# A nanobody against the helical face of a RelE/ParE toxin

This site posed a problem of mixed chemistry: leucine, methionine and phenylalanine side chains lay among acidic residues, so a binder had to cover a greasy surface while accommodating the charges around it. The target was a type II toxin-antitoxin system RelE/ParE family toxin from Verrucomicrobiaceae, and the binder was a nanobody. Every structure and binding effect described here was predicted by a model, and none was measured.

Target sequence: MNEIVVLAGADTDMLRKFAELDEHSPEVADRFERDLHEALELISRHPQIGFGHLYPPYRKWSLRGWNMAIFYQPSGSRCFIHAVLDMRQAPEALQAILQARTHP

Starting nanobody: QVQLQESGGGLVQAGGSLRLSCAASGTDLSTYVMGWYRQAPGKQREWVAGITRNGVAAYADFVKGRFTISRDNAKNTVFLQMNSLKPEDTAVYYCNRGFGGPGGGRIPWGKGTQVTVSS

Modelled complex:
């Protein structure tokens, strides 16, 4: 299993999304937290599971039901989580965020 | 052995202030997104506030700017400054990790600290 290393931008992404959902419904926010944790465990076990061609150099793993995706890079025995983004944004906005996240 | 110890609670009149502390032994809190939670009798534990490893904070809607979460990683401690307290803030307050960071999952809950706000 690869160690998951969550970078500062992704920490912020996850916390802000959790807070947004909790304002709507604490139950929904709790479900997001569980689904996010499960996805990170899956990436840890299977670092190559995400699609690698859409947003190079990142692999992308979708959080089904949340309109969100995890953007990460496997490197040796680690997976670096660079972003967790709302996919309803314009493609240019997503690419700008991801370009700013290339350095931890 | 990992332990969380909450302190700083007490009895306070409505409109008053309290500062809660969360200290840890057996683990390094600087590796976690940290949160404060509360539980009133007969209710489910609910999230109050969170803070990322680099200091970005978020709050539940009911906080309405009244509370401030902070952390001092050198002291392995997280704080909750509570101002303008209301009777509905009466609860036992707990700290724990949020999601993200290495390892996942919760660390064992502490005993919490009782906050009682009189009208």
């Amino acid at each position: 299993m690869n160690e998951i290393v969550v970078l500062a931008g992704a920490d912020t992404d996850m916390l802000r999304k959790f807070a947004e959902l909790d304002e709507h419904s604490p139950e929904v926010a709790d479900r997001f937290e569980r689904d996010l944790h499960e996805a990170l465990e899956l990436i840890s076990r299977h670092p190559q599971i995400g699609f690698g061609h859409l947003y190079p150099p990142y692999r992308k793993w979708s959080l089904r039901g949340w309109n969100m995706a995890i953007f990460y890079q496997p490197s040796g025995s680690r997976c670096f989580i660079h972003a967790v983004l709302d996919m309803r944004q314009a493609p240019e906005a997503l690419q700008a965020i991801l370009q700013a996240r290339t350095h931890p | 052995q990992v332990q969380l110890q909450e302190s700083g609670g007490g009895l306070v009149q409505a409109g008053g202030s309290l500062r809660l502390s969360c200290a840890a032994s057996g683990t390094d809190l600087s590796t976690y997104v940290m949160g404060w939670y509360r539980q009133a009798p007969g209710k489910q534990r609910e999230w109050v506030a969170g803070i990322t490893r680099n200091g970005v904070a978020a709050y539940a809607d009911f906080v309405k700017g009244r509370f401030t979460i902070s952390r001092d990683n050198a002291k392995n401690t997280v704080f909750l400054q509570m101002n303008s307290l209301k009777p509905e803030d009466t609860a036992v307050y707990y700290c724990n990790r949020g999601f993200g960071g290495p390892g996942g999952g919760r660390i064992p809950w502490g005993k919490g600290t009782q906050v009682t706000v009189s009208s």

Numbering runs sequentially along each chain, not by an antibody scheme. Each mutant was compared with the parent sequence, meaning the best design up to that point.

At the start, the nanobody's Phe99 in CDR3 lay against the target's Met14, Leu15, Phe18, Glu33 and Leu36. Its framework Trp47 covered target Phe18, Ala19 and Asp22, while Asp61 sat near the like-charged target Glu23. Binder Val33, Thr52 and Ala58 lined the helix carrying Asp11 and Leu15, and binder Arg53 formed a salt bridge to Asp11 and a hydrogen bond to the target's Val6 backbone.

## The CDR2 flank and the CDR3 loop

Ile51→Thr in CDR2 was computed to be neutral, and the parent sequence stayed. Both side chains only grazed target Leu15, which probably left little to gain or lose from a smaller, more polar residue.

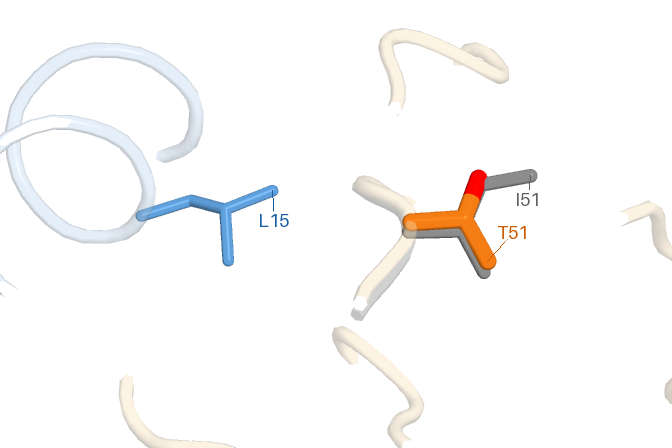
Ile51→Thr beside Leu15, with the old side chain in gray, the new one in orange and the target in blue. Here and below, any dashes link polar atoms that lie close in one sampled model; a bond that most other predictions lack is treated as absent in the text.

Gly101→Leu in CDR3 was computed to be favorable and was carried forward. Glycine had only brushed target Val6, whereas leucine also reached toward His37 and Leu40. These contacts were light, but a nonpolar side chain plausibly suited the largely greasy surroundings.

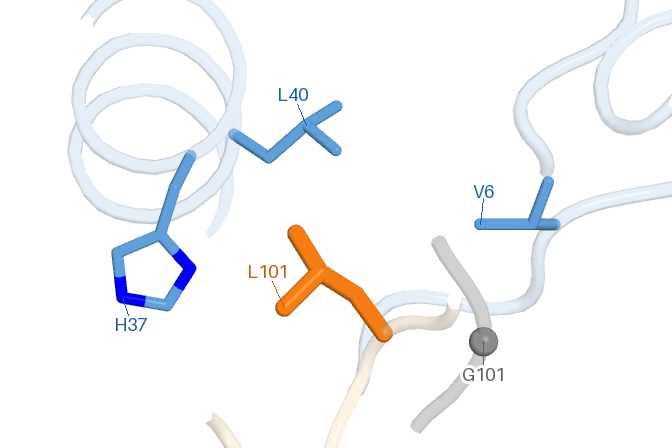
Gly101→Leu with target Val6, His37 and Leu40.

Next door, Pro102→Ser was computed to be strongly unfavorable. Proline had rested on target Ile4, and with serine the model found no reliable binding arrangement. The ring may have supplied both a nonpolar contact and a constraint on the loop's shape.

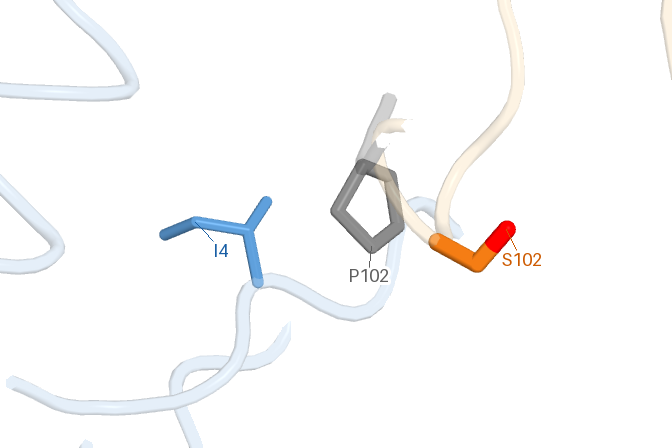
Pro102→Ser, overlaid on the parent pose, near target Ile4.

The double mutant Ala58→Phe + Leu101→Lys was also computed to be highly unfavorable, and it could not be docked with confidence. Ala58 in CDR2 had sat against target Leu15, and Leu101 near Val6, His37 and Leu40. Either the bulky ring or the new charge could have been responsible.

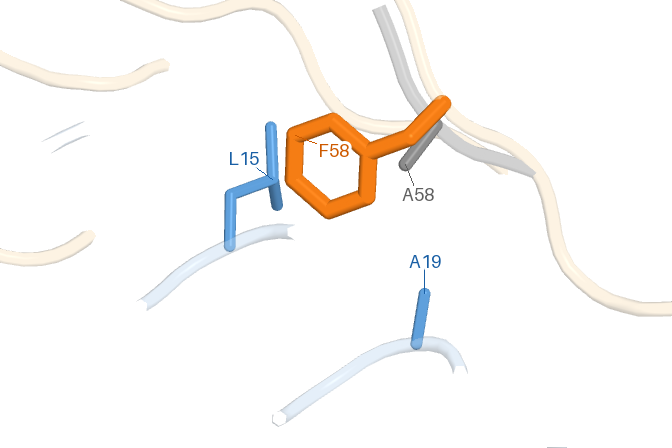
Ala58→Phe, overlaid on the parent pose, with target Leu15 and Ala19.

Gly98→Val in CDR3 was computed to be strongly favorable, giving a new parent sequence. Valine, like glycine, scarcely met target Glu33, and the gains appeared elsewhere: binder Gly100 made backbone hydrogen bonds to Glu33 and His37, and binder Val33 settled onto Leu15. A β-branched residue restricts the backbone, so valine may have held the loop in a shape that fitted the target.

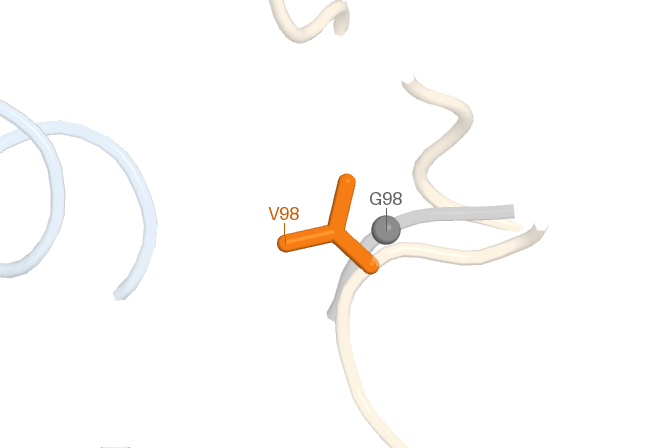
Gly98→Val, with no target residue near enough to be drawn.

For Gly100→His, the computed effect was strongly unfavorable. The backbone hydrogen bonds to target Glu33 and His37 disappeared, and histidine found no lasting contact in their place. Binder Pro102 also lost the packing it had by then made on Leu40 and Glu41, although Val98 gained Phe18. The ring seemed hard to accommodate where the loop backbone approached the helix.

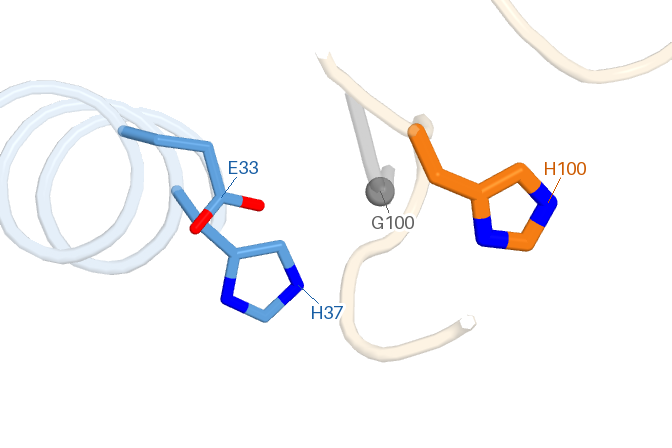
Gly100→His with target Glu33 and His37.

## The surfaces around target Asp11 and His37

In CDR1, Val33→Asn was computed to be very unfavorable. Valine had packed against target Asp11 and Leu15, but asparagine only skimmed Asp11, and the nanobody shifted. Its Trp47 left Phe18 and Asp22, and its Arg53 lost the bond to the Val6 backbone. New packing by binder Val98 and Leu101 did not compensate, suggesting that the small nonpolar valine helped seat the whole interface.

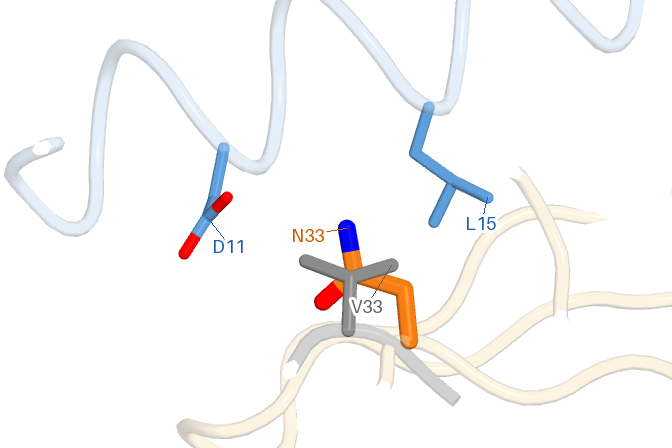
Val33→Asn with target Asp11 and Leu15.

Together, Gly100→Thr + Arg106→Pro were computed to be favorable, and both entered the parent sequence. Threonine kept the backbone hydrogen bonds to target Glu33 and His37 and added packing on His37. Elsewhere, binder Arg53 gained a backbone hydrogen bond to Asp11, and Val98 packed on Phe18. Position 106 in CDR3 had no persistent target contact with either residue, and this mutant alone could not apportion the credit.

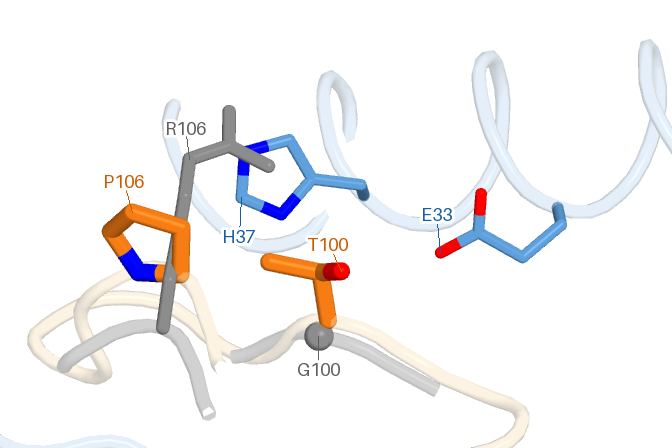
Gly100→Thr + Arg106→Pro, with target Glu33 and His37.

Arg53→Met in CDR2 was computed to be neutral and was not kept. It gave up the salt bridge to target Asp11 and the bond to the Val6 backbone, but retained the backbone hydrogen bond to Asp11. Methionine lay along Leu7, Ala8 and Asp11, and binder Thr52 picked up Thr12. The charge pair was apparently replaceable.

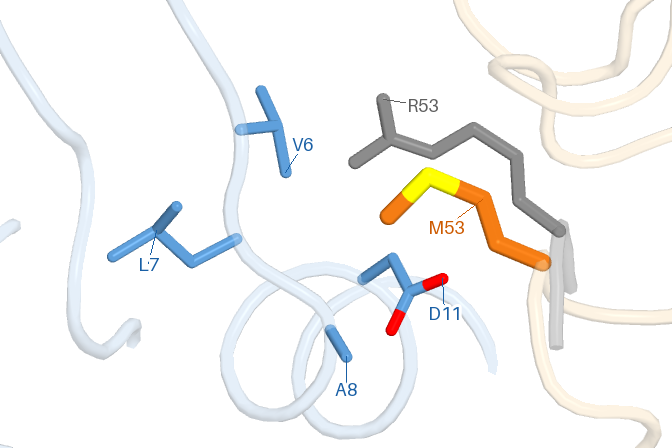
Arg53→Met with target Val6, Leu7, Ala8 and Asp11.

The combination Leu101→Phe + Pro102→Leu was computed to be unfavorable. Position 101 exchanged its packing on target Val6 for Met14, Leu36, His37 and Leu40, while position 102 let go of Ile4, Leu40 and Glu41. Binder Phe99 lost Leu36, and Thr100 lost its hold on His37. The new ring may have displaced its neighbors, or the loop may have needed its proline; the two effects were not separated.

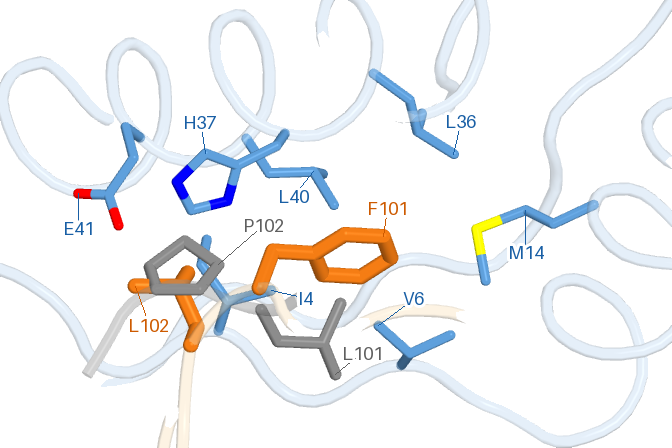
Leu101→Phe + Pro102→Leu with target Ile4, Val6, Met14, Leu36, His37, Leu40 and Glu41.

## The margins of the CDR2 and CDR3 contacts

Ala58→Lys left the computed outcome essentially unchanged and was set aside. Lysine still packed on target Leu15 and extended to Arg16 and Ala19, but brought its positive charge close to Arg16. Added packing and repulsion may have cancelled. Position 58 could evidently take a longer, flexible side chain.

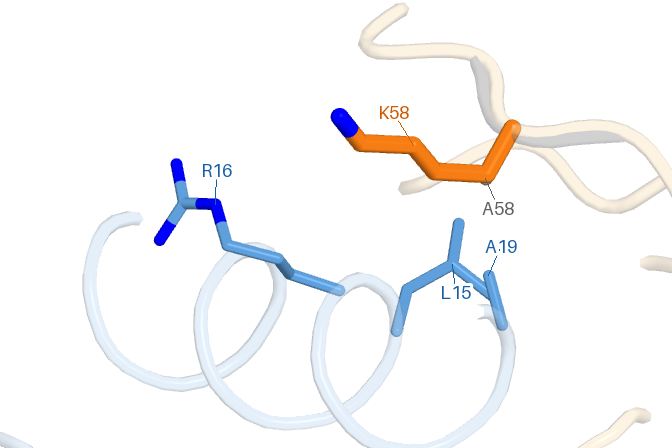
Ala58→Lys with target Leu15, Arg16 and Ala19.

The reversion Thr100→Gly was computed to be neutral, so threonine remained. Packing on target His37 went, while the backbone hydrogen bonds to Glu33 and His37 survived. The main chain therefore seemed to matter most here. The result also pointed to Pro106 as the likelier source of the earlier paired gain, perhaps by stiffening CDR3, since no direct contact explained it.

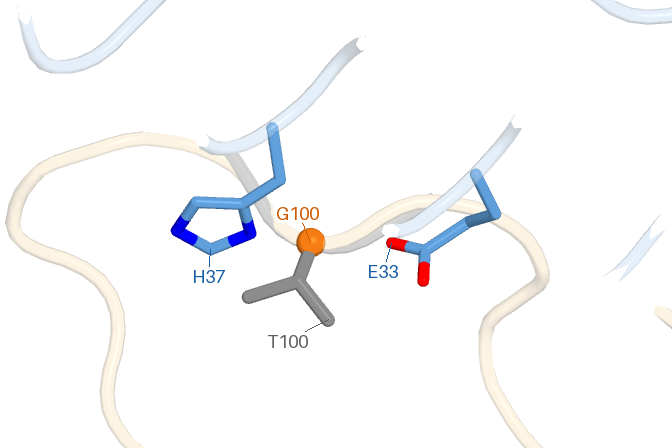
Thr100→Gly with target Glu33 and His37.

Gly50→Lys + Gly103→Tyr was computed to be strongly unfavorable, with no credible complex predicted. Gly50 in CDR2 had just touched target Leu15, and Gly103 in CDR3 had just touched Glu41. Either glycine might have marked a tight space or a necessary backbone bend.

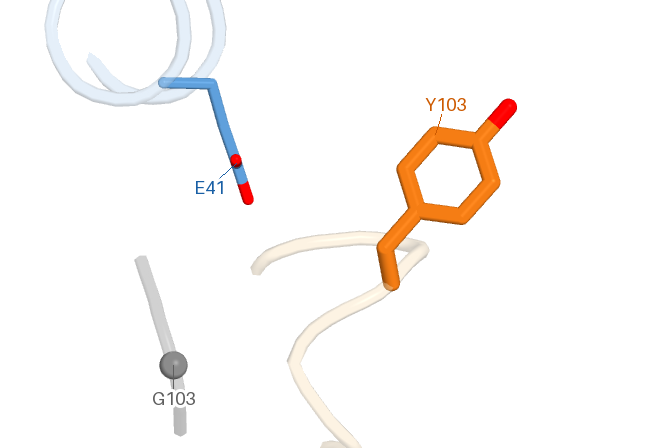
Gly103→Tyr, overlaid on the parent pose, near target Glu41.

## CDR1 and CDR2 along the Asp11–Leu15 helix

Val33→Trp was computed to be markedly unfavorable. Tryptophan reached target Val6 and Met14, kept Asp11 and hydrogen-bonded to its backbone. However, it no longer packed on Leu15, and binder Arg53 lost its backbone bond to Asp11. Asparagine had also given up Leu15, so a snug fit there appeared more valuable than a broader reach.

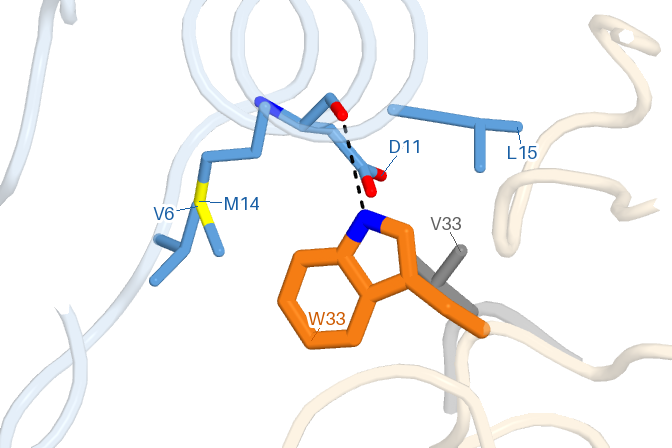
Val33→Trp with target Val6, Asp11, Met14 and Leu15.

Thr52→Lys, too, was computed to be strongly unfavorable. Threonine had fitted against target Asp11 and Leu15, and the lysine mutant had no dependable pose. A positive charge near Asp11 might look attractive, but the long side chain probably had no room against the helix.

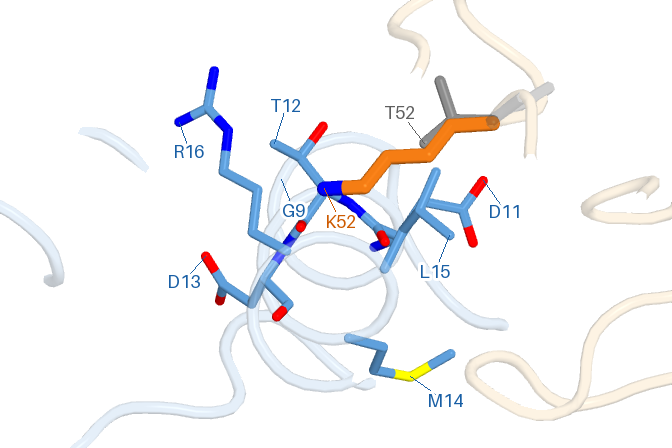
Thr52→Lys, overlaid on the parent pose, beside the target stretch that includes Asp11, Thr12 and Leu15.

With Arg53→Tyr, the change was computed to be unfavorable. Tyrosine packed on target Ala8 and Asp11 and hydrogen-bonded to the Ala8 backbone, replacing arginine's polar links to Val6 and Asp11. Because methionine had been tolerated, the lost charge was an unlikely explanation, and the rigid ring may have fitted poorly.

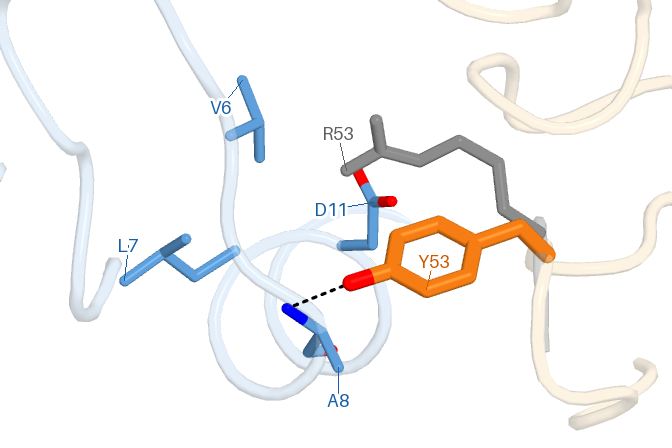
Arg53→Tyr with target Val6, Leu7, Ala8 and Asp11.

On its own, Gly50→Tyr was computed to be highly unfavorable, and the model could not place the nanobody reliably. Glycine's faint contact with target Leu15 probably reflected a gap too narrow for a large side chain. Such crowding could also account for the earlier mutant carrying Lys50, which left the role of Gly103 unresolved.

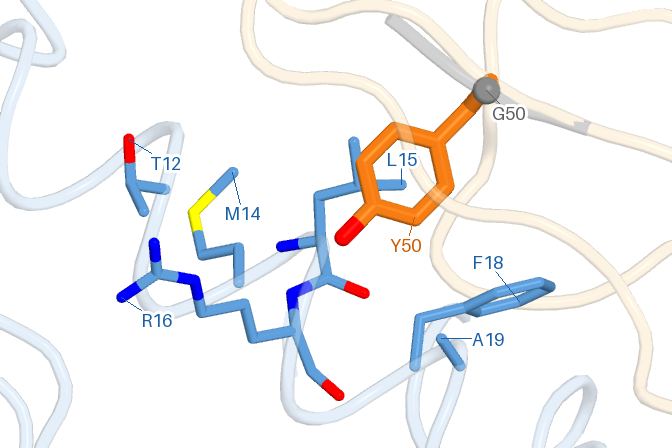
Gly50→Tyr, overlaid on the parent pose, among target residues including Met14, Leu15, Phe18 and Ala19.

Arg53→Gly was computed to be neutral, and the parent sequence was retained. The salt bridge and the hydrogen bonds to target Val6 and Asp11 all vanished, with no stable contact replacing them. Convincing as they looked, arginine's interactions seemed to add little, perhaps because they barely repaid the cost of removing water from charged groups.

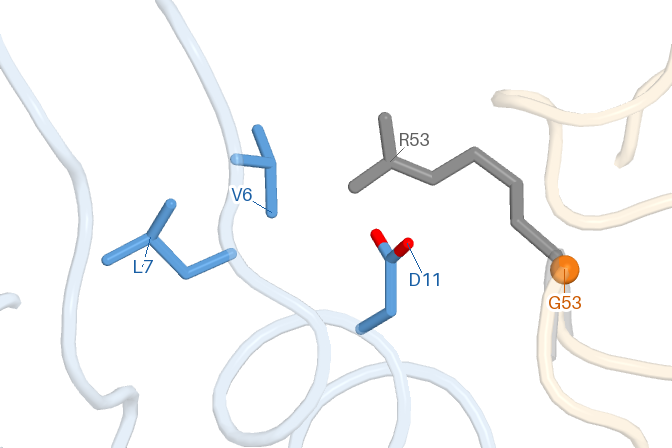
Arg53→Gly with target Val6, Leu7 and Asp11.

## What this target wants from a binder

The best design carried Gly98→Val + Gly100→Thr + Leu101 in place of glycine + Arg106→Pro. It had a confidently modelled interface and was computed to be far more favorable than the start.

Final nanobody: QVQLQESGGGLVQAGGSLRLSCAASGTDLSTYVMGWYRQAPGKQREWVAGITRNGVAAYADFVKGRFTISRDNAKNTVFLQMNSLKPEDTAVYYCNRVFTLPGGGPIPWGKGTQVTVSS

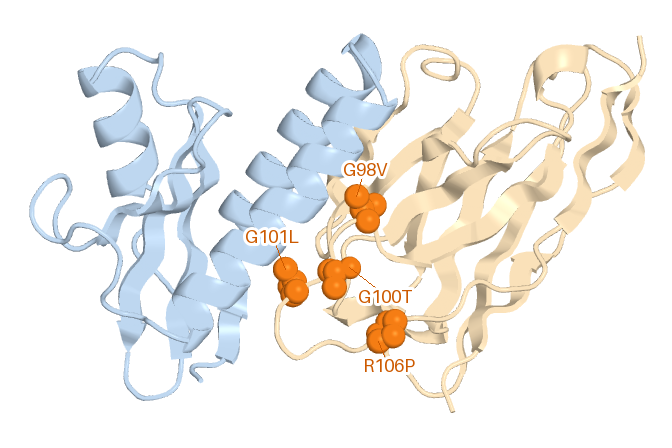
The final complex, with the target in pale blue, the binder in pale orange and the side chains that differ from the start as orange spheres.

The predictions favored nonpolar coverage of the target's Met14, Leu15, Phe18 and Leu36. The binder's aromatic Trp47 and Phe99 supplied much of it, although neither was varied. Close to target Leu15, the preference was for compact binder residues: valine at 33, glycine at 50 and threonine at 52.

In CDR3, the predictions favored valine at 98, leucine at 101 beside target Val6, proline at 102 against Ile4, Leu40 and Glu41, and probably proline at 106. Position 100 did well with glycine or threonine, both of which let its backbone bond to target Glu33 and His37. Binder positions 51, 53 and 58 were more permissive, and the salt bridge to Asp11 appeared optional.

The changes to avoid, by these predictions, were large side chains at binder positions 33, 50, 52 and 100, a polar replacement for Val33, tyrosine at 53 and loss of Pro102. Extra contacts were no advantage when they came at the expense of the close fit along the target's helices.